# Designing a nanobody against YbaQ

The target is YbaQ, a putative bacterial helix-turn-helix transcriptional regulator.

Target sequence: MTIKRDDIDKRKVDFSDVRSGRRLPPVHPGEILRDEFLTPMGISVYELANAIKVPRSRTNDIVLGRRAITTDTAMRLGRYFGVSPEFWINLQARYDLDVADRTVRRRIEQEVAPRAA

Starting nanobody: EVQLVESGGGLVQPGGSLRLSCAASGRTRSLLNMAWYRQAPGKGRELVAGIDLGGITNYADSVKGRFTISRDNAKNTLYLQMNSLRPEDTAVYYCVASSSPESLIGPSSEGAYPYWGQGTLVTVSS

The predicted pose of the binder on its target:
Amino acid sequence: MTIKRDDIDKRKVDFSDVRSGRRLPPVHPGEILRDEFLTPMGISVYELANAIKVPRSRTNDIVLGRRAITTDTAMRLGRYFGVSPEFWINLQARYDLDVADRTVRRRIEQEVAPRAA
Amino acid sequence: EVQLVESGGGLVQPGGSLRLSCAASGRTRSLLNMAWYRQAPGKGRELVAGIDLGGITNYADSVKGRFTISRDNAKNTLYLQMNSLRPEDTAVYYCVASSSPESLIGPSSEGAYPYWGQGTLVTVSS
Repeated sequence: MTIKRDDIDKRKVDFSDVRSGRRLPPVHPGEILRDEFLTPMGISVYELANAIKVPRSRTNDIVLGRRAITTDTAMRLGRYFGVSPEFWINLQARYDLDVADRTVRRRIEQEVAPRAA
Repeated sequence: EVQLVESGGGLVQPGGSLRLSCAASGRTRSLLNMAWYRQAPGKGRELVAGIDLGGITNYADSVKGRFTISRDNAKNTLYLQMNSLRPEDTAVYYCVASSSPESLIGPSSEGAYPYWGQGTLVTVSS
């Protein structure tokens, strides 16, 4: 699931106008990793990549919200930080569903009918 | 700075059900862990149930199968559905939260939760 750059730039101009109480954008798990783990702990992306043995470019893309946290990466993060891998996996799944709800829900509902009772 | 406000407490008969809610406000984006604690008359505070931002739950043995914790991250609201209530469930119930990753790692203790609500009284009596 990917949001195109042009869409992001246009939405930046009308950043989810919080004045109206509009629904906030989906939170990528990389934002949680960056803002709640790395930044407060003083861990750079480079340090993290080395510690969990994931290429720096992949790690950077995760932190920037450009790349999903795979199961393998979730296990590495869980080992490193001492949290369950499910923490990361579930955040990624929630993000993916939130994005899909905003992009493909209507098409899916048009293509697939509920199974009749 | 986070504020927690509980609601939904009250008087209920044994075997009944009650649903507690806790509204979180302030800097709530980073609440990595939320939980319900309770304190019965003459007893210490005890963990009832916890749920992290990823939705992973834990429960005290005494409430397993009867209580269900959930959270709505979009609304910053924590819930506790309490079924099959017993007189020993009578207590003040507190909503608690932490923004620290350490709350996800170690054993749950009330010291791991800097944010506490005012509490809501649940009384289970005939």

The site on YbaQ combines hydrophobic helix residues (Ile32, Phe37, Met41, Phe81, Phe87, Leu91), polar ones (Glu31, Glu36, Glu86, Asn90, Arg94), and loops from Leu24 to Val27 and Gly82 to Ser84. Numbering is sequential along each chain, following no antibody scheme.

Every structure and outcome here is computed, with nothing measured in a lab. Each mutant is made from the incumbent, the best nanobody so far, and compared with it. Residues below belong to the nanobody unless assigned to the target.

## 1. Pro101, Ser109 and Ala112

Q: In CDR3, Pro101 rests against target Phe37 and Met41, while Ser109 and Ala112 make no lasting contact. What happens with isoleucine, leucine and aspartate in their respective places?

A: The modelled interaction gets much weaker, and no reliable binding position emerges. Losing proline's compact ring may matter, but the three changes cannot be separated.

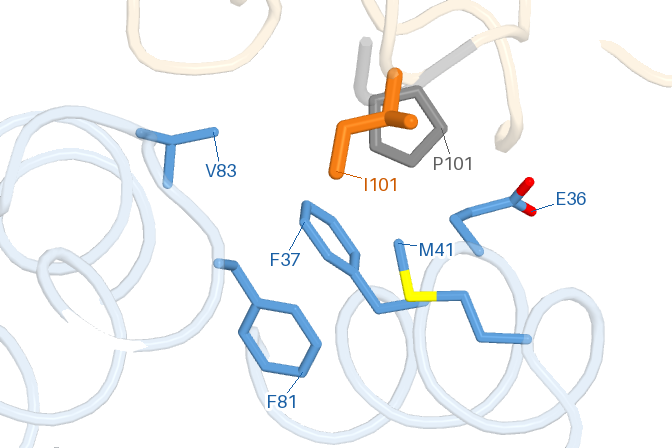
Isoleucine (orange) in place of Pro101 (gray), with target residues including Phe37 and Met41 in blue. Only one of the repeated predictions is pictured each time, with dashes for its possible hydrogen bonds; some don't hold up in repeat predictions, and the text doesn't count them.

## 2. Leu32, Ile56 and Leu104

Q: On the target, Glu36 and Phe37 meet the nanobody's Leu32, Glu86 and Phe87 its Ile56, and Val83 and Phe87 its Leu104. What about isoleucine in place of Leu32, aspartate in place of Ile56 and valine in place of Leu104?

A: This mutant is far less likely to bind, by the model, which cannot place it confidently. Packing may suffer in all three CDR loops at once.

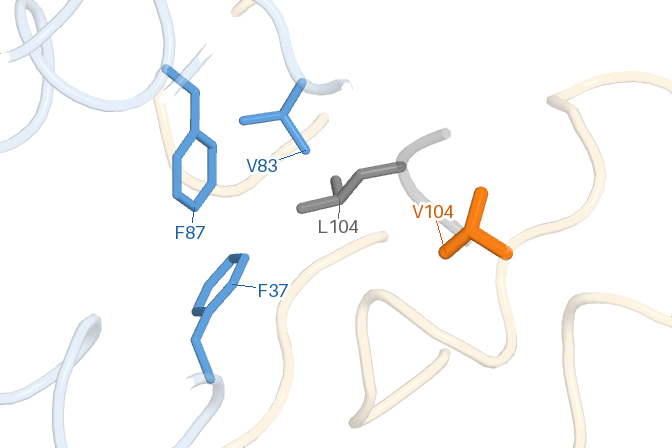
Valine in place of Leu104, overlaid beside target Phe37, Val83 and Phe87.

## 3. Ser30, Asp52 and Pro101

Q: Ser30 touches target Glu36, Asp52 target Phe87, and Pro101 target Phe37 and Met41. How does arginine in place of both Ser30 and Pro101 fare, with phenylalanine in place of Asp52?

A: The modelled interaction gets weaker, and the pose is uncertain. Three larger side chains could crowd the interface.

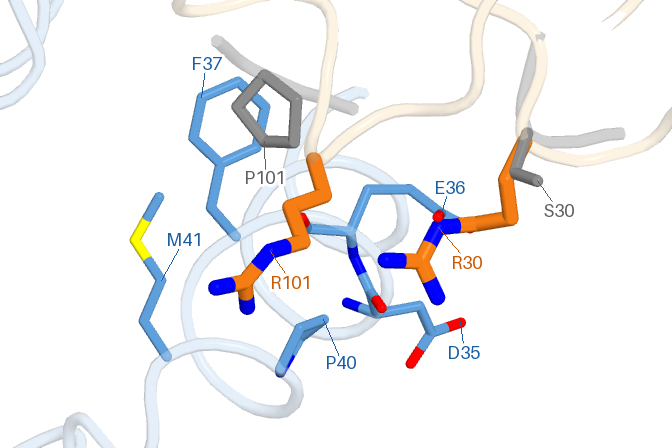
Arginines in place of Ser30 and Pro101, overlaid beside target Glu36, Phe37 and Met41.

## 4. Asn33

Q: Asn33, in CDR1, has no consistent contact with the target. What does methionine in its place do?

A: It strengthens the modelled interaction, and this mutant becomes the incumbent. Met33 makes no consistent contact either, so the contacts leave the gain unexplained.

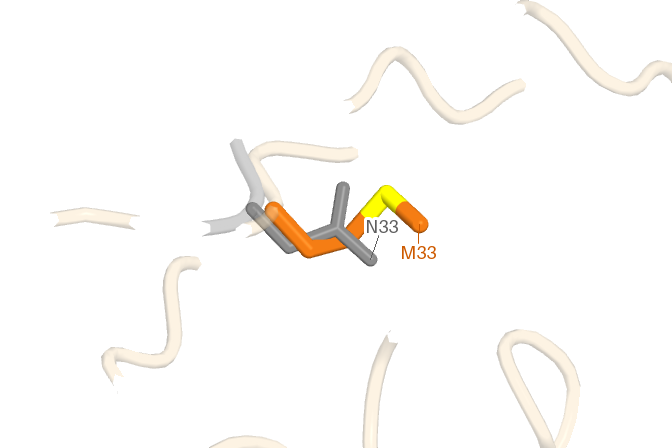
Methionine in place of Asn33, with no target residue near enough to draw.

## 5. Arg29

Q: Arg29, in CDR1, lies against target Val27 and forms a salt bridge with target Glu31. What follows from methionine in its place?

A: Binding becomes much less likely, by the model, and no clear pose remains. Methionine is long but uncharged, so the missing salt bridge is a plausible cause.

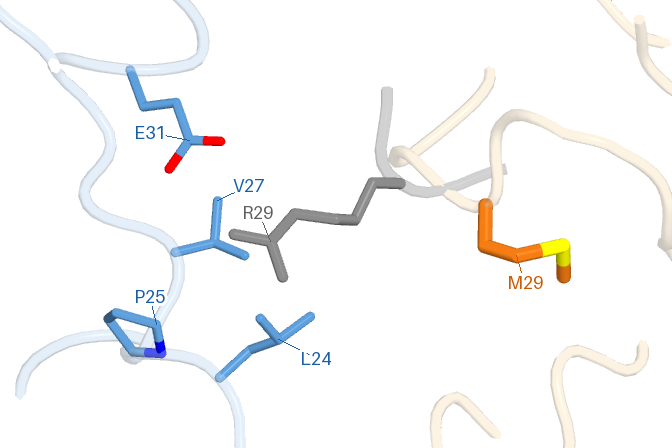
Methionine in place of Arg29, overlaid beside target Val27 and Glu31.

## 6. Ser30

Q: Ser30, in CDR1, presses against target Glu36 and hydrogen-bonds to it. What happens with glycine in its place?

A: The modelled interaction gets stronger, and Gly30 joins Met33 in the incumbent. Glycine only grazes target Ile32 and Glu36, and Ile56 loses its contact with target Phe87. Lost contacts hardly explain a gain; perhaps glycine's backbone freedom lets the loop sit with less strain.

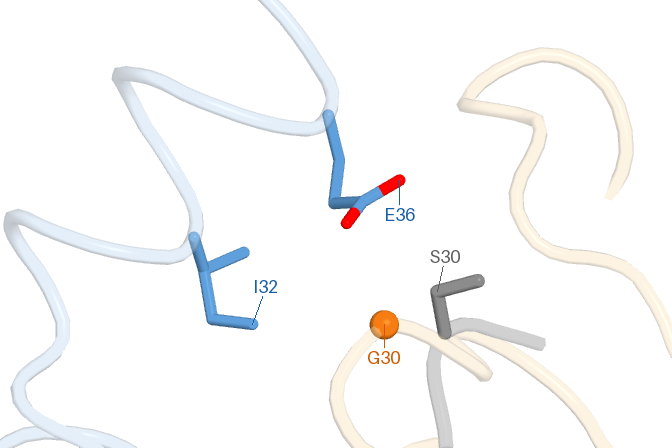
Glycine in place of Ser30, with target Ile32 and Glu36.

## 7. Ile105

Q: Ile105, in CDR3, just brushes target Phe81, Gly82 and Val83. How does serine in its place compare?

A: The mutant is less likely to bind, by the model. Ser105 keeps only a faint contact with target Gly82, suggesting that isoleucine's light hydrophobic touch is useful.

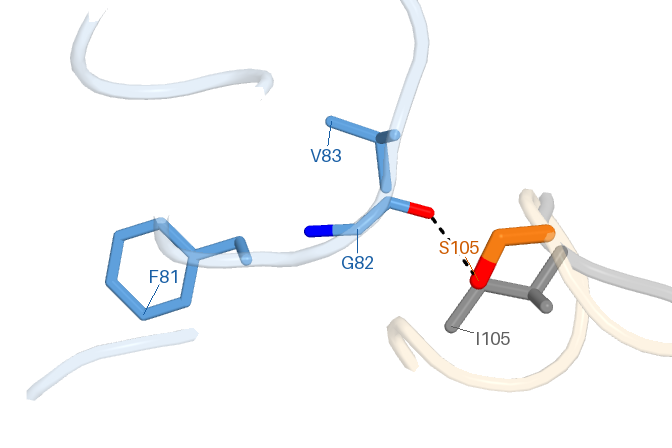
Serine in place of Ile105, with target Phe81, Gly82 and Val83.

## 8. Ile105

Q: And phenylalanine in place of Ile105, beside those same three target residues?

A: The modelled interaction weakens here too, although Phe105 sits more closely against target Gly82 and Val83. With both a smaller and a larger residue falling short, isoleucine's shape may matter more than the amount of contact.

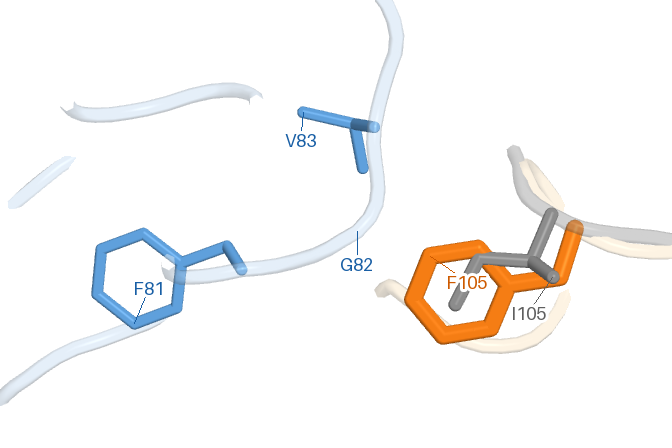
Phenylalanine in place of Ile105, with target Phe81, Gly82 and Val83.

## 9. Leu32

Q: Leu32, in CDR1, nestles against target Glu36 and Phe37. What does phenylalanine in its place do?

A: It makes the modelled interaction much weaker, leaving the nanobody without a dependable position. The rigid aromatic ring probably does not fit the space that leucine fills.

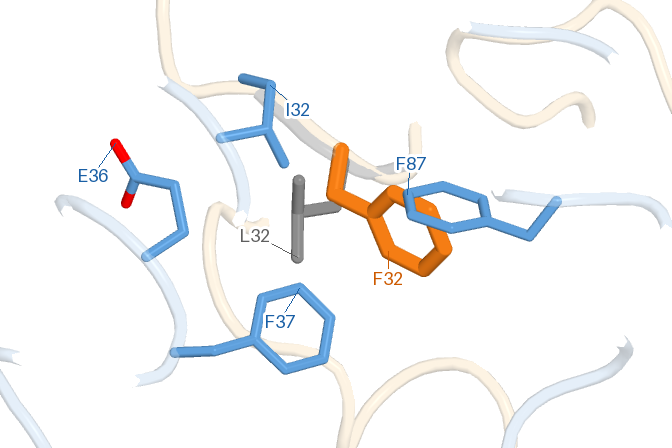
Phenylalanine in place of Leu32, overlaid beside target Ile32, Glu36, Phe37 and Phe87.

## 10. Arg29

Q: In the incumbent, Arg29 hydrogen-bonds to the backbone of target Pro25 and Pro26 while pairing with target Glu31. What about alanine in its place?

A: By the model, this mutant is far less likely to bind, and its pose is unresolved. Neither alanine nor methionine has arginine's charged, hydrogen-donating tip, which points to that group as the important part.

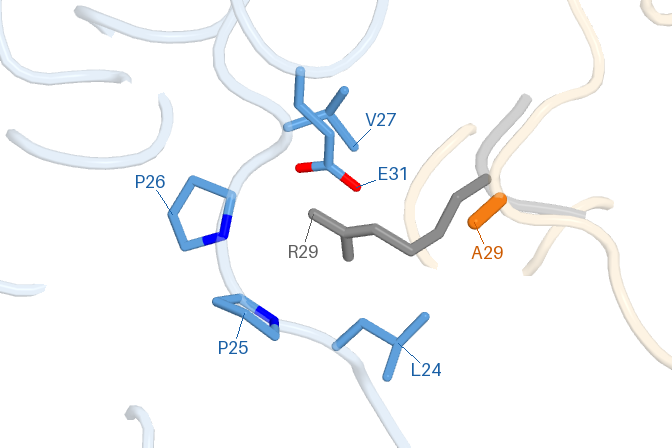
Alanine in place of Arg29, overlaid beside target Pro25, Pro26 and Glu31.

## 11. Ser99

Q: Ser99, in CDR3, makes glancing contact with target Glu36. What comes of tyrosine in its place?

A: The modelled interaction stays about the same, so the incumbent keeps Ser99. Tyr99 also only skims target Glu36, while Ile56 regains its contact with target Phe87. The ring seems to find room but little to grip.

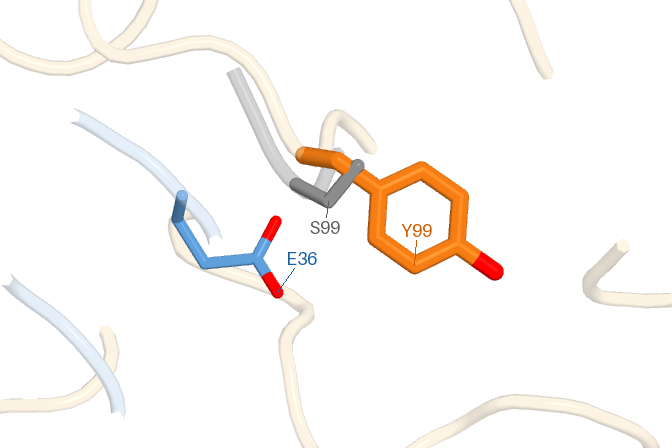
Tyrosine in place of Ser99, with target Glu36.

## 12. Ile56, Pro101 and Leu104

Q: Ile56 leans on target Glu86, Pro101 on target Phe37 and Met41, and Leu104 on target Val83 and Phe87. What happens with asparagine, valine and alanine in their respective places?

A: The modelled interaction gets far weaker, with no trustworthy arrangement of the two proteins. Together the changes probably erode the cover over the target's hydrophobic patch, though none can be blamed alone.

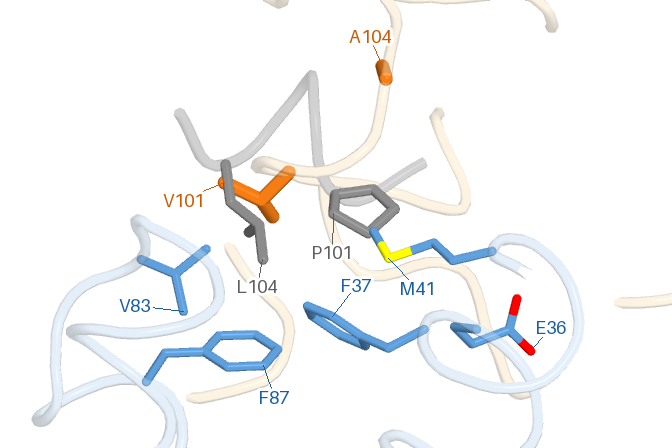
Valine in place of Pro101 and alanine in place of Leu104, overlaid beside target Phe37, Met41, Val83 and Phe87.

## 13. Leu53

Q: Leu53, in CDR2, sits against target Ile32 and Leu91, and its backbone hydrogen-bonds to target Arg94. How does tyrosine in its place fare?

A: Binding is much less likely, by the model, and the new contacts cannot be read reliably. Tyrosine's bulk or its hydroxyl may suit this nonpolar spot poorly.

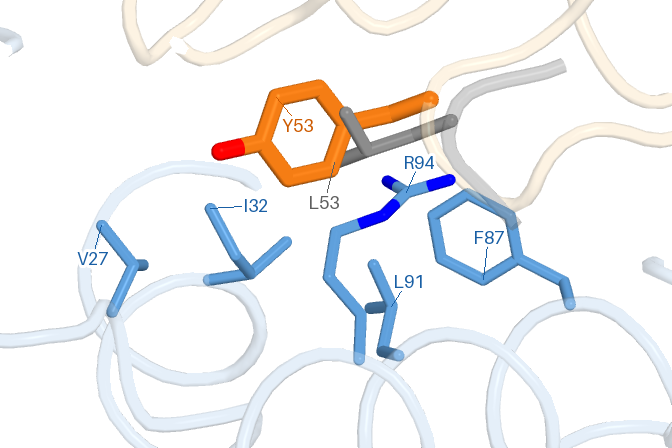
Tyrosine in place of Leu53, with target Ile32, Leu91 and Arg94.

## 14. Leu53

Q: What about glutamine, closer to leucine in size, in place of Leu53 against target Ile32 and Leu91?

A: Again the modelled interaction is much weaker and the pose doubtful. Bulk alone now seems an insufficient explanation: burying a polar amide against hydrocarbon is probably costly too.

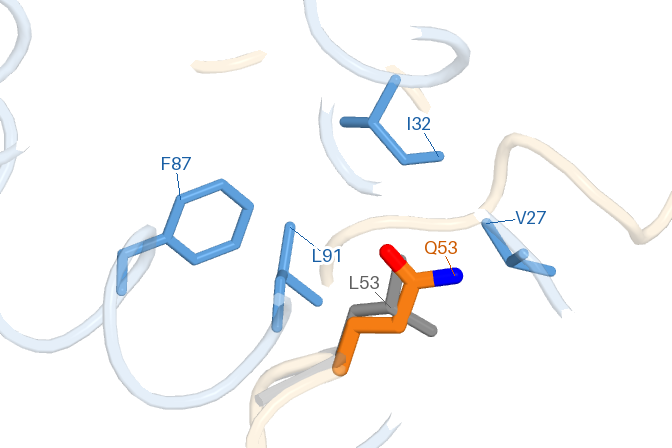
Glutamine in place of Leu53, overlaid beside target Ile32, Phe87 and Leu91.

## 15. Asp52

Q: Asp52, in CDR2, lies against target Phe87. What does threonine in its place do?

A: The mutant is far less likely to bind, by the model, and finds no convincing position. That contact does not explain so large an effect; aspartate might help hold the loop in shape.

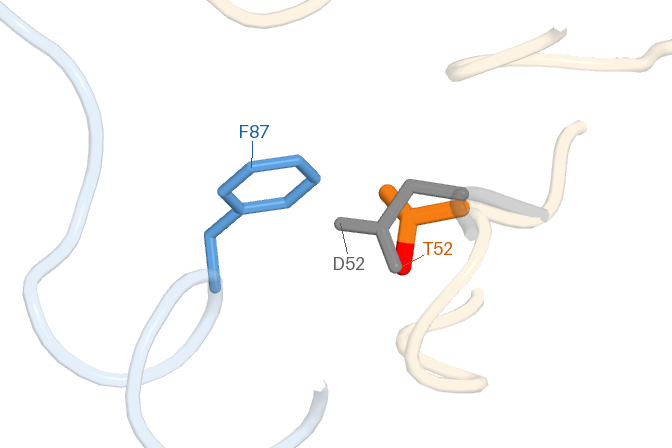
Threonine in place of Asp52, overlaid beside target Phe87.

## 16. Leu32, Leu53 and Leu104

Q: Between them, these leucine side chains touch target Ile32, Glu36, Phe37, Val83, Phe87 and Leu91. What happens with aspartate in place of all three?

A: The modelled interaction weakens sharply, and the placement becomes unreliable. Negative charges are likely unwelcome on a mostly hydrophobic surface bordered by glutamates.

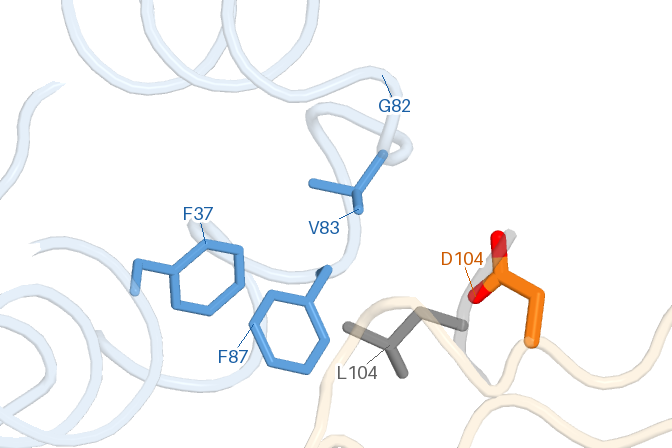
Aspartate in place of Leu104, overlaid beside target Phe37, Val83 and Phe87.

## 17. Leu53

Q: Threonine is small, branched and partly nonpolar. How does it do in place of Leu53, against target Ile32 and Leu91?

A: By the model, binding becomes far less likely, with no settled pose. Taken with tyrosine and glutamine, this suggests that the position needs both leucine's size and its wholly nonpolar side chain.

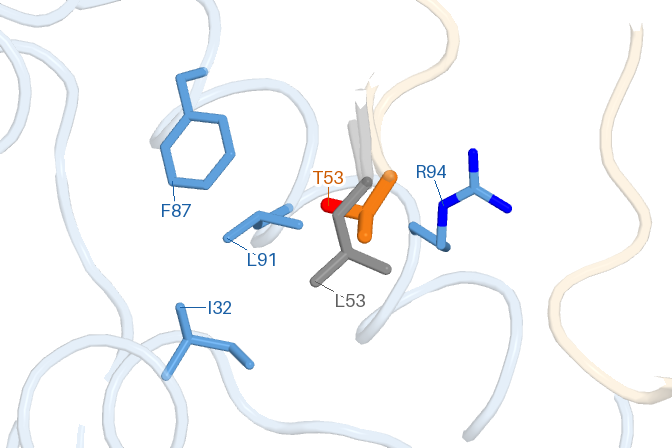
Threonine in place of Leu53, overlaid beside target Ile32, Leu91 and Arg94.

## 18. Gly106, Ser108 and Ser109

Q: None of these CDR3 residues stays in contact with the target. What follows from asparagine in place of Gly106, aspartate in place of Ser108 and lysine in place of Ser109?

A: The modelled interaction gets stronger, and all three changes enter the incumbent. The new residues make no lasting target contact. Ile56 returns to target Phe87, but it also does so in mutant 11 without benefit. The changes may together steady CDR3, and none can be credited alone.

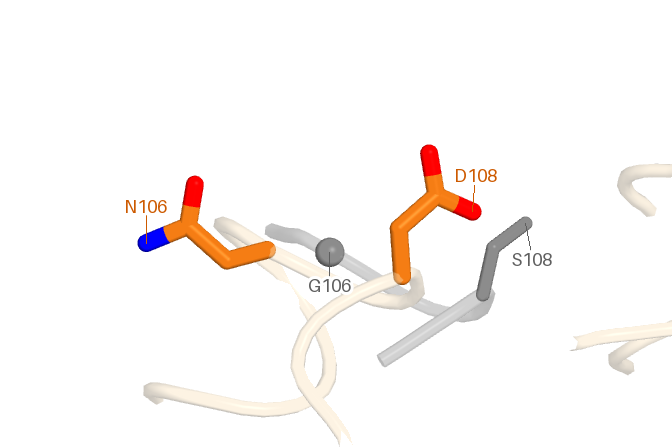
Asparagine in place of Gly106 and aspartate in place of Ser108, with no target residue near enough to draw.

## The final design

The best design is mutant 18, carrying Gly30, Met33, Asn106, Asp108 and Lys109. It is far more likely to bind than the starting nanobody, by the model, although confidence in its predicted interface is only moderate.

Final sequence: EVQLVESGGGLVQPGGSLRLSCAASGRTRGLLMMAWYRQAPGKGRELVAGIDLGGITNYADSVKGRFTISRDNAKNTLYLQMNSLRPEDTAVYYCVASSSPESLINPDKEGAYPYWGQGTLVTVSS

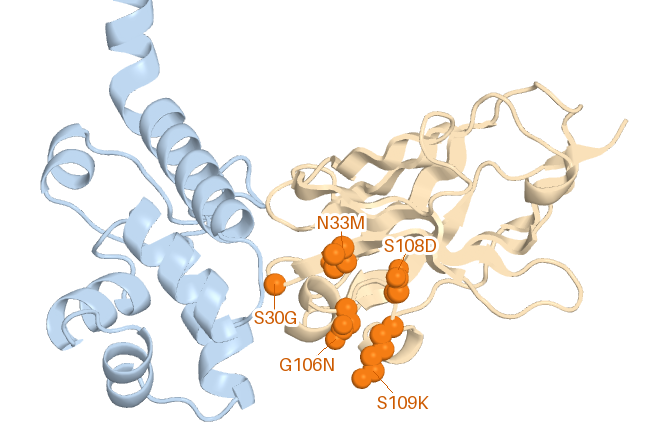
The final complex, with the target pale blue, the nanobody pale orange and side chains that differ from the start as orange spheres.

## What YbaQ wants from a binder

The predictions favor closely fitting nonpolar side chains: Leu32 against target Glu36 and Phe37, and Leu53 against target Ile32 and Leu91. They also favor keeping Ile56 on target Glu86 and Phe87, Pro101 on target Phe37 and Met41, and Leu104 on target Val83 and Phe87, though these three are tested only alongside other changes.

The favored polar anchor is Arg29, which reaches target Glu31 and the nearby loop backbone. Asp52 is best left beside target Phe87, and the backbones of Leu53 and Gly54 add hydrogen bonds to target Arg94 and Asn90, respectively.

The predictions argue against removing the charge at position 29, putting an aromatic ring at 32 or 53, making 53 polar, or trading Ile105 for serine or phenylalanine. They favor preserving the central contacts and exploring around them, with glycine at 30, methionine at 33, and the combined changes at 106, 108 and 109.